The target is a helix-turn-helix transcriptional regulator from Bacillaceae.

Target sequence, possibly a single domain of the protein: MYILMQYRKNERLIKLRKEKGLTQKNLADALNMNQSMISCVETGKKEFGKENKVKVANYFGVTVEYLFYERYMNETA

Starting nanobody, numbered sequentially along the chain: QVQLVESGGGLVQAGGSLRLSCAASGYTGSINDMGWYRQAPGKERELVAGIHLGLGITYYADSVKGRFTISRDNAKNTVYLQMNSLKPEDTAVYYCAAFPAGYSPRTYWGQGTQVTVSS

This is the structural model for those sequences.
């Protein structure tokens, strides 16, 4: 059961957004998305679909794997 | 070393206009975004407007939509902020920023230029 993935913050997305000085609203507007969706993805409550994962990764100039998948491999507490 | 050179700030009456410009030099890699941020005394720095250079996407703070326009010179790493219908609430130090592409990029900031809007 993969419950841990559903509730884990996306720290990489949060960091990339904050490094640009963007609020969740700013990023949502730039990507033509809802702010609530950005918030839910950042807190781990929801996941972007494939097309939106590509769109967000392209926006930041990183791979989809780095932003949405590899964080599990590099995250140690 | 990357440098951002800002110009165009000053004092203007409410309802007036100013045009800020920011020229970027010294880049050795790709710049992902450039944009304008502002900071009023006692407040945190906030986004005003930005432009994604590769995708051409522009974005604005709600407080400036319809009044400010960000644009770029396609031949140069230069961005402009046209500020129309200025209000006293727009008074702040305006900073140019450049955000390189990549996984842990350093953000580059200009020195800031004062914009003061008198009532």
């Amino acid at each position: 059961m993969y419950i841990l993935m559903q509730y884990r913050k996306n720290e990489r997305l949060i960091k990339l957004r904050k490094e640009k000085g963007l609020t969740q609203k700013n990023l949502a507007d730039a990507l033509n998305m809802n702010q609530s969706m950005i918030s839910c993805v950042e807190t781990g409550k929801k996941e972007f679909g494939k097309e939106n994962k590509v769109k967000v990764a392209n926006y930041f100039g990183v791979t989809v794997e780095y932003l949405f998948y590899e964080r599990y491999m590099n995250e140690t507490a | 070393q990357v440098q951002l050179v800002e110009s165009g700030g000053g004092l203007v009456q409410a309802g007036g206009s100013l045009r800020l410009s920011c020229a970027a030099s010294g880049y050795t890699g790709s710049i992902n975004d450039m944009g304008w941020y502002r900071q009023a005394p006692g407040k945190e720095r906030e986004l005003v407007a930005g432009i994604h250079l590769g995708l051409g996407i522009t974005y604005y703070a709600d407080s400036v939509k319809g009044r400010f326009t960000i644009s770029r010179d396609n031949a140069k790493n230069t961005v402009y902020l046209q500020m129309n219908s200025l209000k006293p609430e727009d008074t702040a130090v305006y900073y140019c920023a450049a955000f390189p592409a990549g996984y842990s990029p350093r953000t580059y900031w200009g020195q800031g230029t004062q914009v003061t809007v008198s009532s």

Nothing here is measured in a lab: the structures are computed, and the effect of each change is a prediction.

True or false: with Phe99Trp, the nanobody no longer binds as well as the starting design? Phe99, in the binder's CDR3 loop, rests against the target's Lys20.

True, it is predicted to bind less well, and the model cannot place the variant on the target with confidence. Tryptophan's larger ring may not fit among the neighbours it has in this design. The starting design remains the baseline.

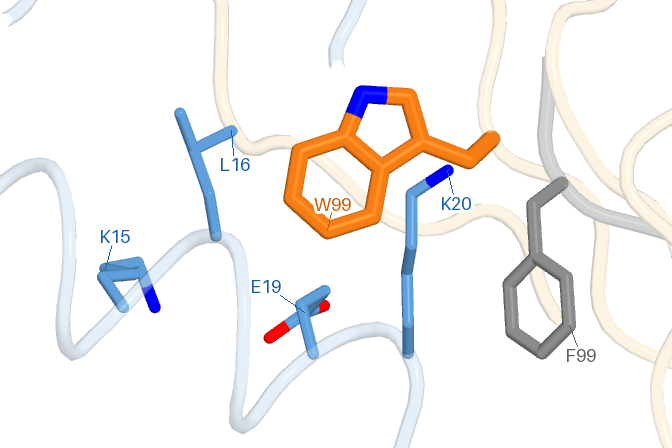
Phe99Trp near the target's Lys15, Leu16, Glu19 and Lys20, with the old side chain in gray, the new one in orange and target residues in blue. Throughout, dashed lines are the polar contacts of just the one model drawn; only those that persist from model to model count as bonds in the text.

Is it true that Asn32Arg, Tyr59Asn and Gly102Ser together leave binding unaffected? Asn32, in CDR1, hydrogen-bonds to the backbone of the target's Tyr59. The binder's own Tyr59, in CDR2, lies against the target's Leu22, Ala30 and Tyr59, and hydrogen-bonds to that tyrosine. Gly102, in CDR3, grazes the target's Leu16, Phe60, Gly61 and Val62.

No, predicted binding drops, and no reliable pose emerges. Stripping an aromatic ring from a largely hydrophobic patch is a plausible cause, but any of the three mutations could be responsible. None is kept.

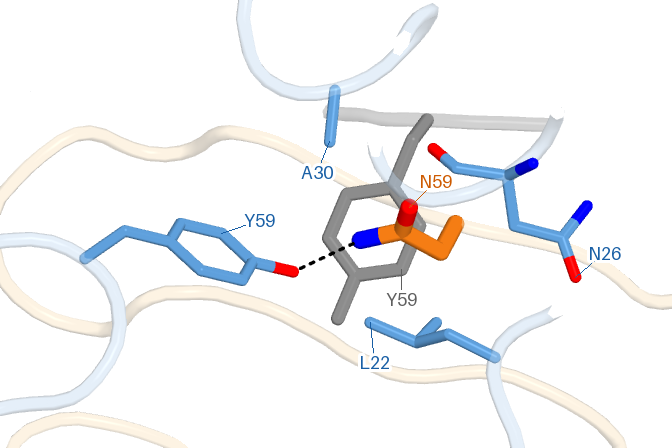
The binder's Tyr59Asn beside the target's Leu22, Asn26, Ala30 and Tyr59.

What is the net effect of Asp33Met, Ile57Asn and Tyr103Pro? Asp33, in CDR1, forms a salt bridge with the target's Lys20, and Ile57, in CDR2, leans on the target's Ala30. Tyr103, in CDR3, sits against the target's Val62 and Tyr66 and hydrogen-bonds to the backbone of its Thr63.

A net gain in predicted binding, so all three enter the baseline. Met33 gives up the salt bridge and nestles against the target's Lys20, Tyr59 and Phe60. Asn57 hydrogen-bonds to the target backbone at Ala30, while Pro103 keeps contact with the target's Tyr66. Elsewhere, the binder's Pro100 and Gly102 gain backbone hydrogen bonds to the target's Lys20 and Phe60, respectively, and framework Tyr37 no longer presses against that lysine.

Lysine has a long hydrocarbon stem, which can suit a methionine, and proline may hold CDR3 in a useful shape. This variant alone cannot say which mutation matters most.

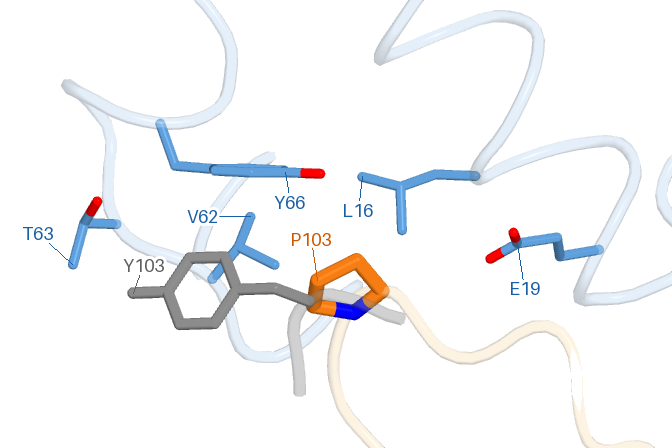
Tyr103Pro with the target's Leu16, Glu19, Val62, Thr63 and Tyr66.

Would Thr28Ile with Arg106Lys be a step backward? Neither Thr28, in CDR1, nor Arg106, in CDR3, has any lasting contact with the target.

No, the prediction is a step forward, and both are carried on. The new side chains also stay clear of the target, although the binder's Pro103 now reaches the target's Leu16. A subtle change in loop shape is possible, but the mutated residues' own contacts do not explain the gain.

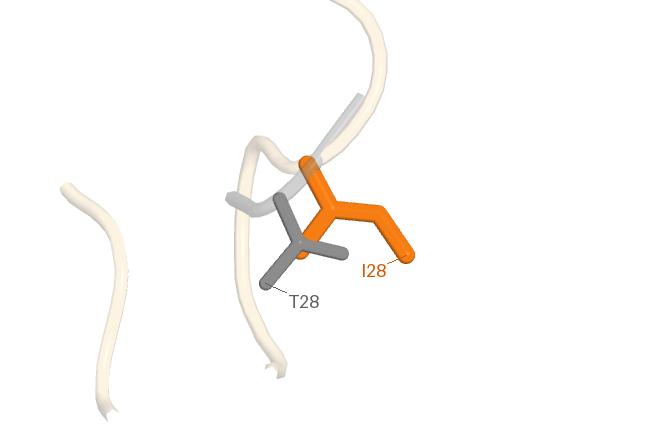
Thr28Ile, with no target residue close enough to draw.

Is the variant carrying Asn57Thr and Pro100Arg a stronger binder? In the baseline, Asn57 hydrogen-bonds to the target backbone at Ala30, and the backbone of Pro100, in CDR3, bonds to the target's Lys20.

No, it is predicted to be much weaker, with no dependable pose, and the baseline stands. Threonine may be too short to reach its partner, while arginine removes proline's rigidity and puts a positive charge near a lysine. The two effects cannot be separated here.

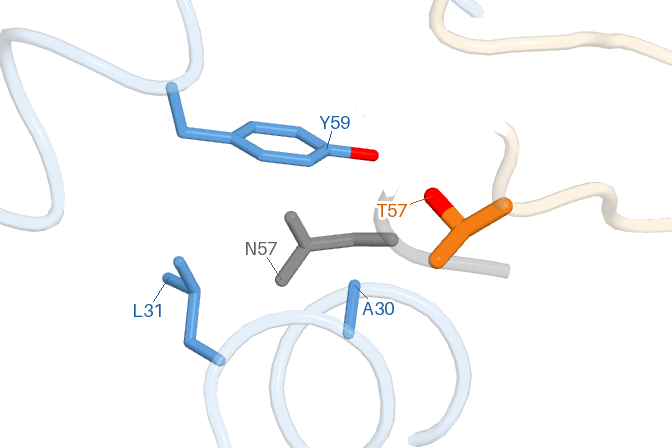
Asn57Thr next to the target's Ala30, Leu31 and Tyr59.

Is binding better after Pro105Ile, or not? Pro105, in CDR3, only brushes the target's Glu19.

Not better: the prediction is far worse, and proline stays. Ile105 does make fuller contact with the target's Glu19, and the binder's Gly102 gains a backbone hydrogen bond to the target's Gly61. However, framework residues Asp62 and Lys65 lose their salt bridges to the target's Lys25 and Asp29, respectively. Proline may be setting the shape of the loop, so that replacing it shifts how the whole nanobody sits.

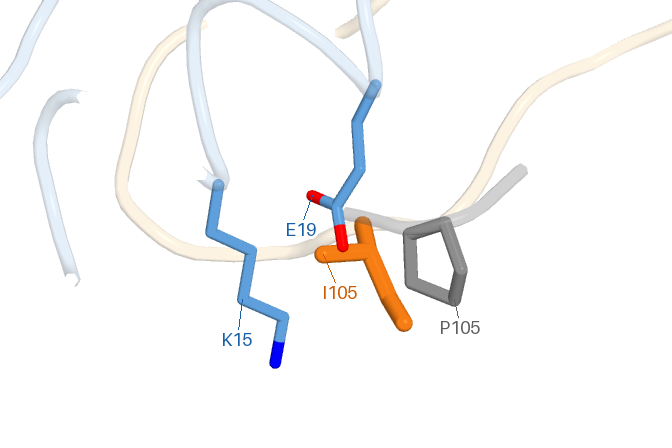
Pro105Ile near the target's Lys15 and Glu19.

True or false: with Asn57Ile alone, the nanobody no longer binds as well as the baseline? This restores the starting residue in place of the asparagine that hydrogen-bonds to the target backbone at Ala30.

True, predicted binding falls sharply, and the pose becomes uncertain. Isoleucine is about the same size, but its side chain cannot hydrogen-bond. This suggests that the polar link to the target's backbone matters in the current design, which keeps Asn57.

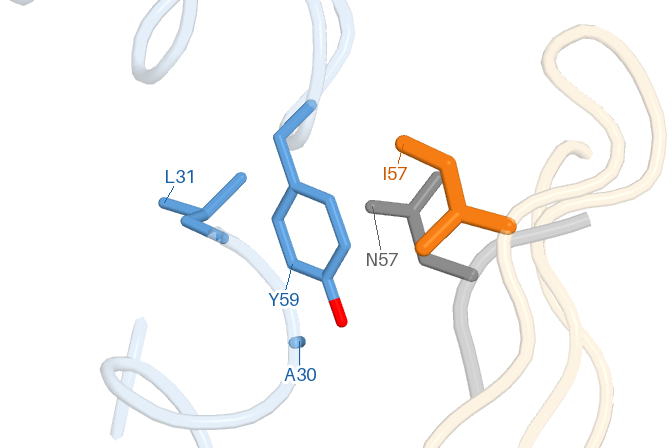
Asn57Ile beside the target's Ala30, Leu31 and Tyr59.

Is it true that Asn57Glu leaves binding unaffected? The same hydrogen bond to the target's Ala30 is at stake, this time with a charged replacement.

No, a large drop is predicted, without a trustworthy pose, so the baseline is unchanged. Ala30 lies in a target helix, where the backbone group most likely to be available is a carbonyl oxygen. Asparagine's amide can donate a hydrogen bond to it, whereas a charged glutamate cannot. Being polar is apparently not enough.

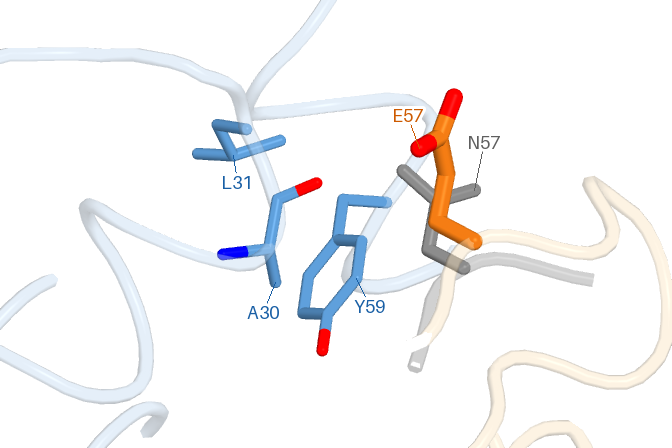
Asn57Glu with the target's Ala30, Leu31 and Tyr59.

What is the net effect of three CDR3 mutations, Ala101Phe, Gly102Val and Thr107Val? Ala101 lightly touches the target's Lys20 and Phe60, and Gly102 makes backbone hydrogen bonds to those same residues. Thr107 skims the target's Glu19.

A large net loss in predicted binding, and all three are dropped. The model finds no convincing way to dock the variant. Where a loop's backbone runs this close to the target, there may be little room for a phenyl ring or a branched side chain, though no single mutation can be blamed.

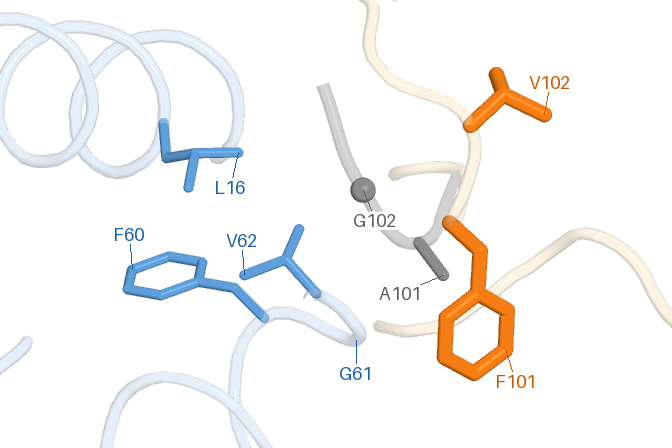
Gly102Val and Ala101Phe laid onto the baseline's pose, with the target's Leu16, Phe60, Gly61 and Val62.

Would Ser104Thr with Thr107Ser be a step backward? Both sit in CDR3 by the target's Glu19: Ser104 hydrogen-bonds to it through the backbone, and Thr107 makes glancing contact.

Yes, predicted binding worsens, and the pair is set aside. Thr104 preserves the hydrogen bond, but Ser107 drifts out of contact. The binder's Pro103 also loses touch with the target's Leu16, and framework Asp62 ends up near the like-charged Asp29 of the target. Even moving a methyl group from one position to another may be enough to nudge this loop.

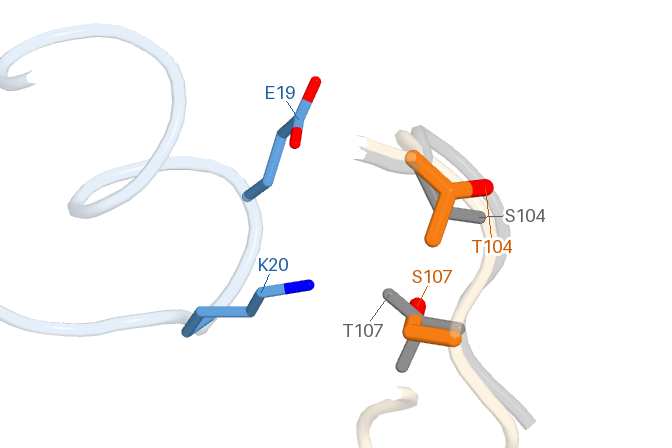
Ser104Thr and Thr107Ser near the target's Glu19 and Lys20.

Is the Phe99Trp variant of the current baseline a stronger binder? Phe99 still rests against the target's Lys20, as it did in the starting design.

Yes, it is predicted to be much stronger, and it becomes the new baseline. Trp99 lies against the same lysine, where its broader ring could cover more of the hydrocarbon stem and interact favorably with the positive charge.

This very mutation hurts the prediction for the starting design. The changes adopted since then, including Met33 at the same target lysine and Pro103 in the same loop, may have made room for it, although the contacts do not reveal which is responsible.

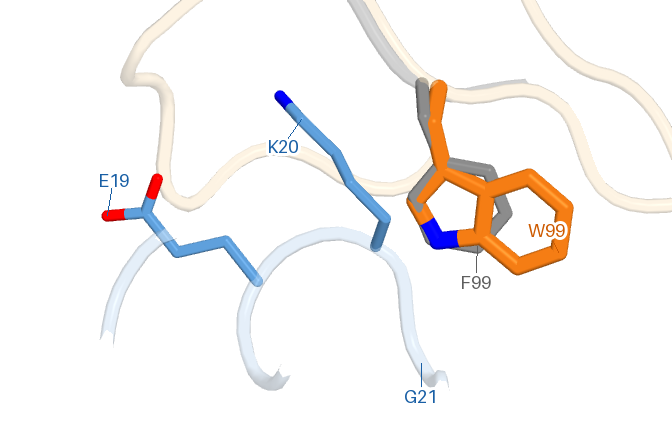
Phe99Trp with the target's Glu19, Lys20 and Gly21.

Is binding better after Met33Asp, Leu55Tyr and Pro105His, or not? Met33 lies against the target's Lys20 and Tyr59. Leu55, in CDR2, touches that same tyrosine, and Pro105 just reaches the target's Glu19.

It is not. Predicted binding is far worse, no clear pose is found, and the baseline holds. Aspartate could in principle restore the original salt bridge, but it sacrifices methionine's hydrophobic contact. Crowding by Tyr55 or the loss of Pro105 could equally account for the result.

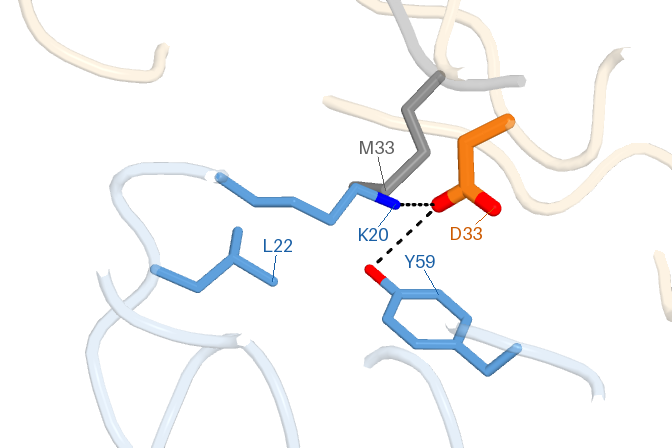
Met33Asp among the target's Lys20, Leu22 and Tyr59.

True or false: with Pro105Arg, the nanobody no longer binds as well as the baseline? The proline's only contact is a faint one with the negatively charged Glu19 of the target.

True, and the predicted loss is large, so the mutation is discarded. Arginine could pair with a glutamate, yet the model cannot settle on a pose. Hydrophobic and charged replacements have now each fared badly on their own, which suggests that proline's value lies in constraining the CDR3 backbone.

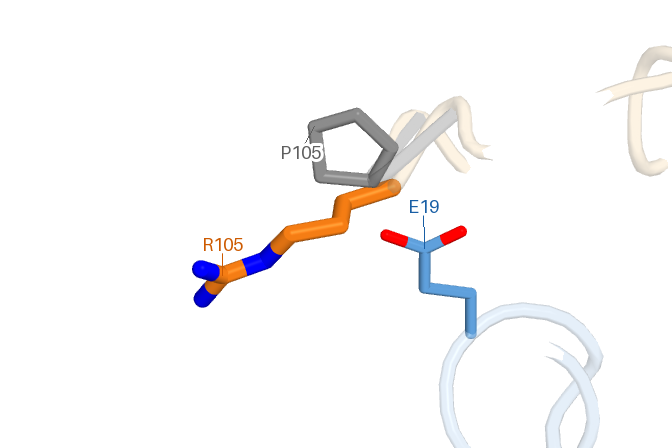
Pro105Arg laid onto the baseline's pose, beside the target's Glu19.

Is it true that Asn57Ile leaves binding unaffected now that Trp99 is in place? In this baseline, Asn57 both touches the target's Ala30 and hydrogen-bonds to its backbone.

No, predicted binding drops steeply, and asparagine is retained. This time there is a pose to inspect: Ile57 sits against the target's Ala30 and Tyr59, but the hydrogen bond is gone. The added hydrophobic contact seems a poor substitute for it.

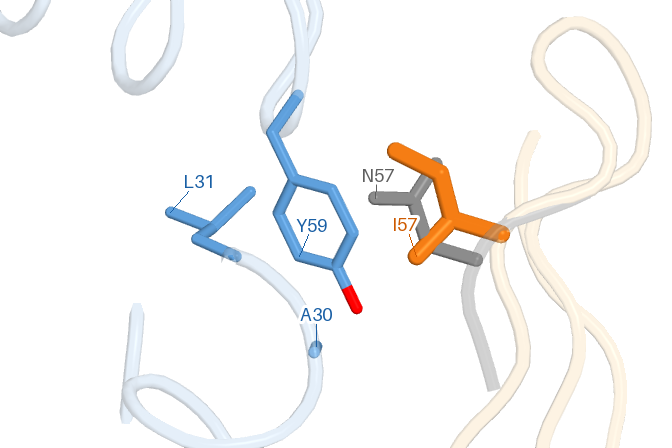
Asn57Ile in the Trp99 design, with the target's Ala30, Leu31 and Tyr59.

What is the net effect of His52Tyr, Gly102Lys and Pro105Arg? His52, in CDR2, rests on the target's Tyr59 and hydrogen-bonds to its backbone. Gly102 makes backbone bonds to the target's Lys20 and Phe60, and Pro105 grazes the target's Glu19.

A heavy net loss is predicted, with no credible pose, and none of the three is adopted. Tyrosine may be too long to reproduce histidine's hydrogen bond, and lysine may crowd the space around Gly102. But Pro105Arg is damaging by itself, so this variant says little about the other two.

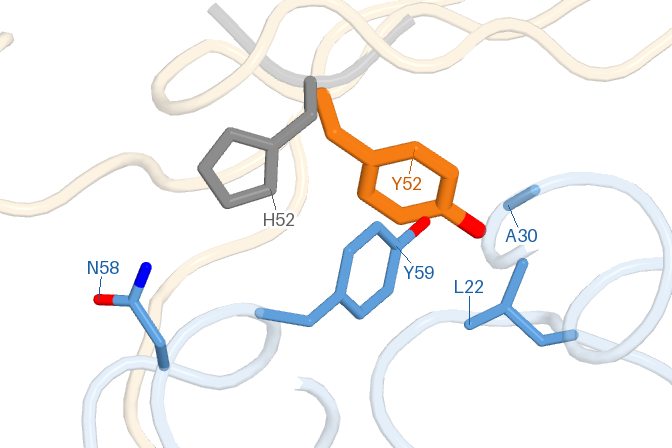
His52Tyr laid onto the baseline's pose, with the target's Leu22, Ala30, Asn58 and Tyr59.

Would Thr58Trp be a step backward? Thr58, in CDR2, makes only marginal contact with the target's Asp29 and Ala30.

Yes, a large one in the prediction, and the variant cannot be positioned with any certainty. Such light contacts do not explain the loss. One possibility is that the bulky ring disturbs the stretch of binder that presents Asn57 and Tyr59 to the target. Threonine stays.

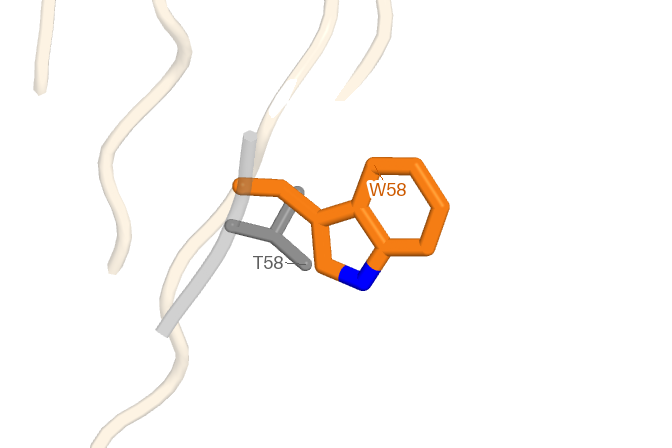
Thr58Trp, with no target residue near enough to be shown.

The best design overall carries Thr28Ile, Asp33Met, Ile57Asn, Phe99Trp, Tyr103Pro and Arg106Lys. It is predicted to bind far better than the starting nanobody, and its interface is modelled with confidence.

Final sequence: QVQLVESGGGLVQAGGSLRLSCAASGYIGSINMMGWYRQAPGKERELVAGIHLGLGNTYYADSVKGRFTISRDNAKNTVYLQMNSLKPEDTAVYYCAAWPAGPSPKTYWGQGTQVTVSS

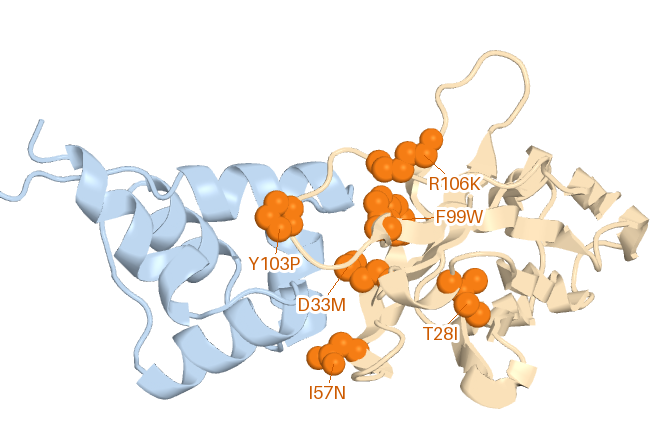
The whole final complex, with the target in pale blue, the binder in pale orange and the side chains that differ from the start as orange spheres.

So what does this target want from a binder? Around its Lys20, the predictions favor large nonpolar or aromatic side chains: Met33 and, once the rest of the design accommodates it, Trp99. At the target's Ala30, they favor a neutral hydrogen-bond donor, Asn57, over isoleucine or glutamate. The target's Tyr59 is met by the binder's Met33, His52 and Leu55, with Asn32 and His52 bonding to its backbone. Nearby, the binder's aromatic Tyr59 covers the target's Leu22, Asn26 and Ala30. The framework helps too, with Tyr37 bonding to the target backbone at Gly21 and Lys65 pairing with the target's Asp29.

In CDR3, the predictions favor small or rigid residues beyond Trp99. Pro100, Gly102 and Ser104 make backbone hydrogen bonds with the target's Glu19, Lys20 and Phe60, while Pro103 fits against its Leu16, Val62 and Tyr66. The clearest things to avoid are replacing Asn57 or Pro105 and putting a bulky ring at binder position 58. Enlarging Gly102 also looks risky, though it is only ever tested alongside other mutations.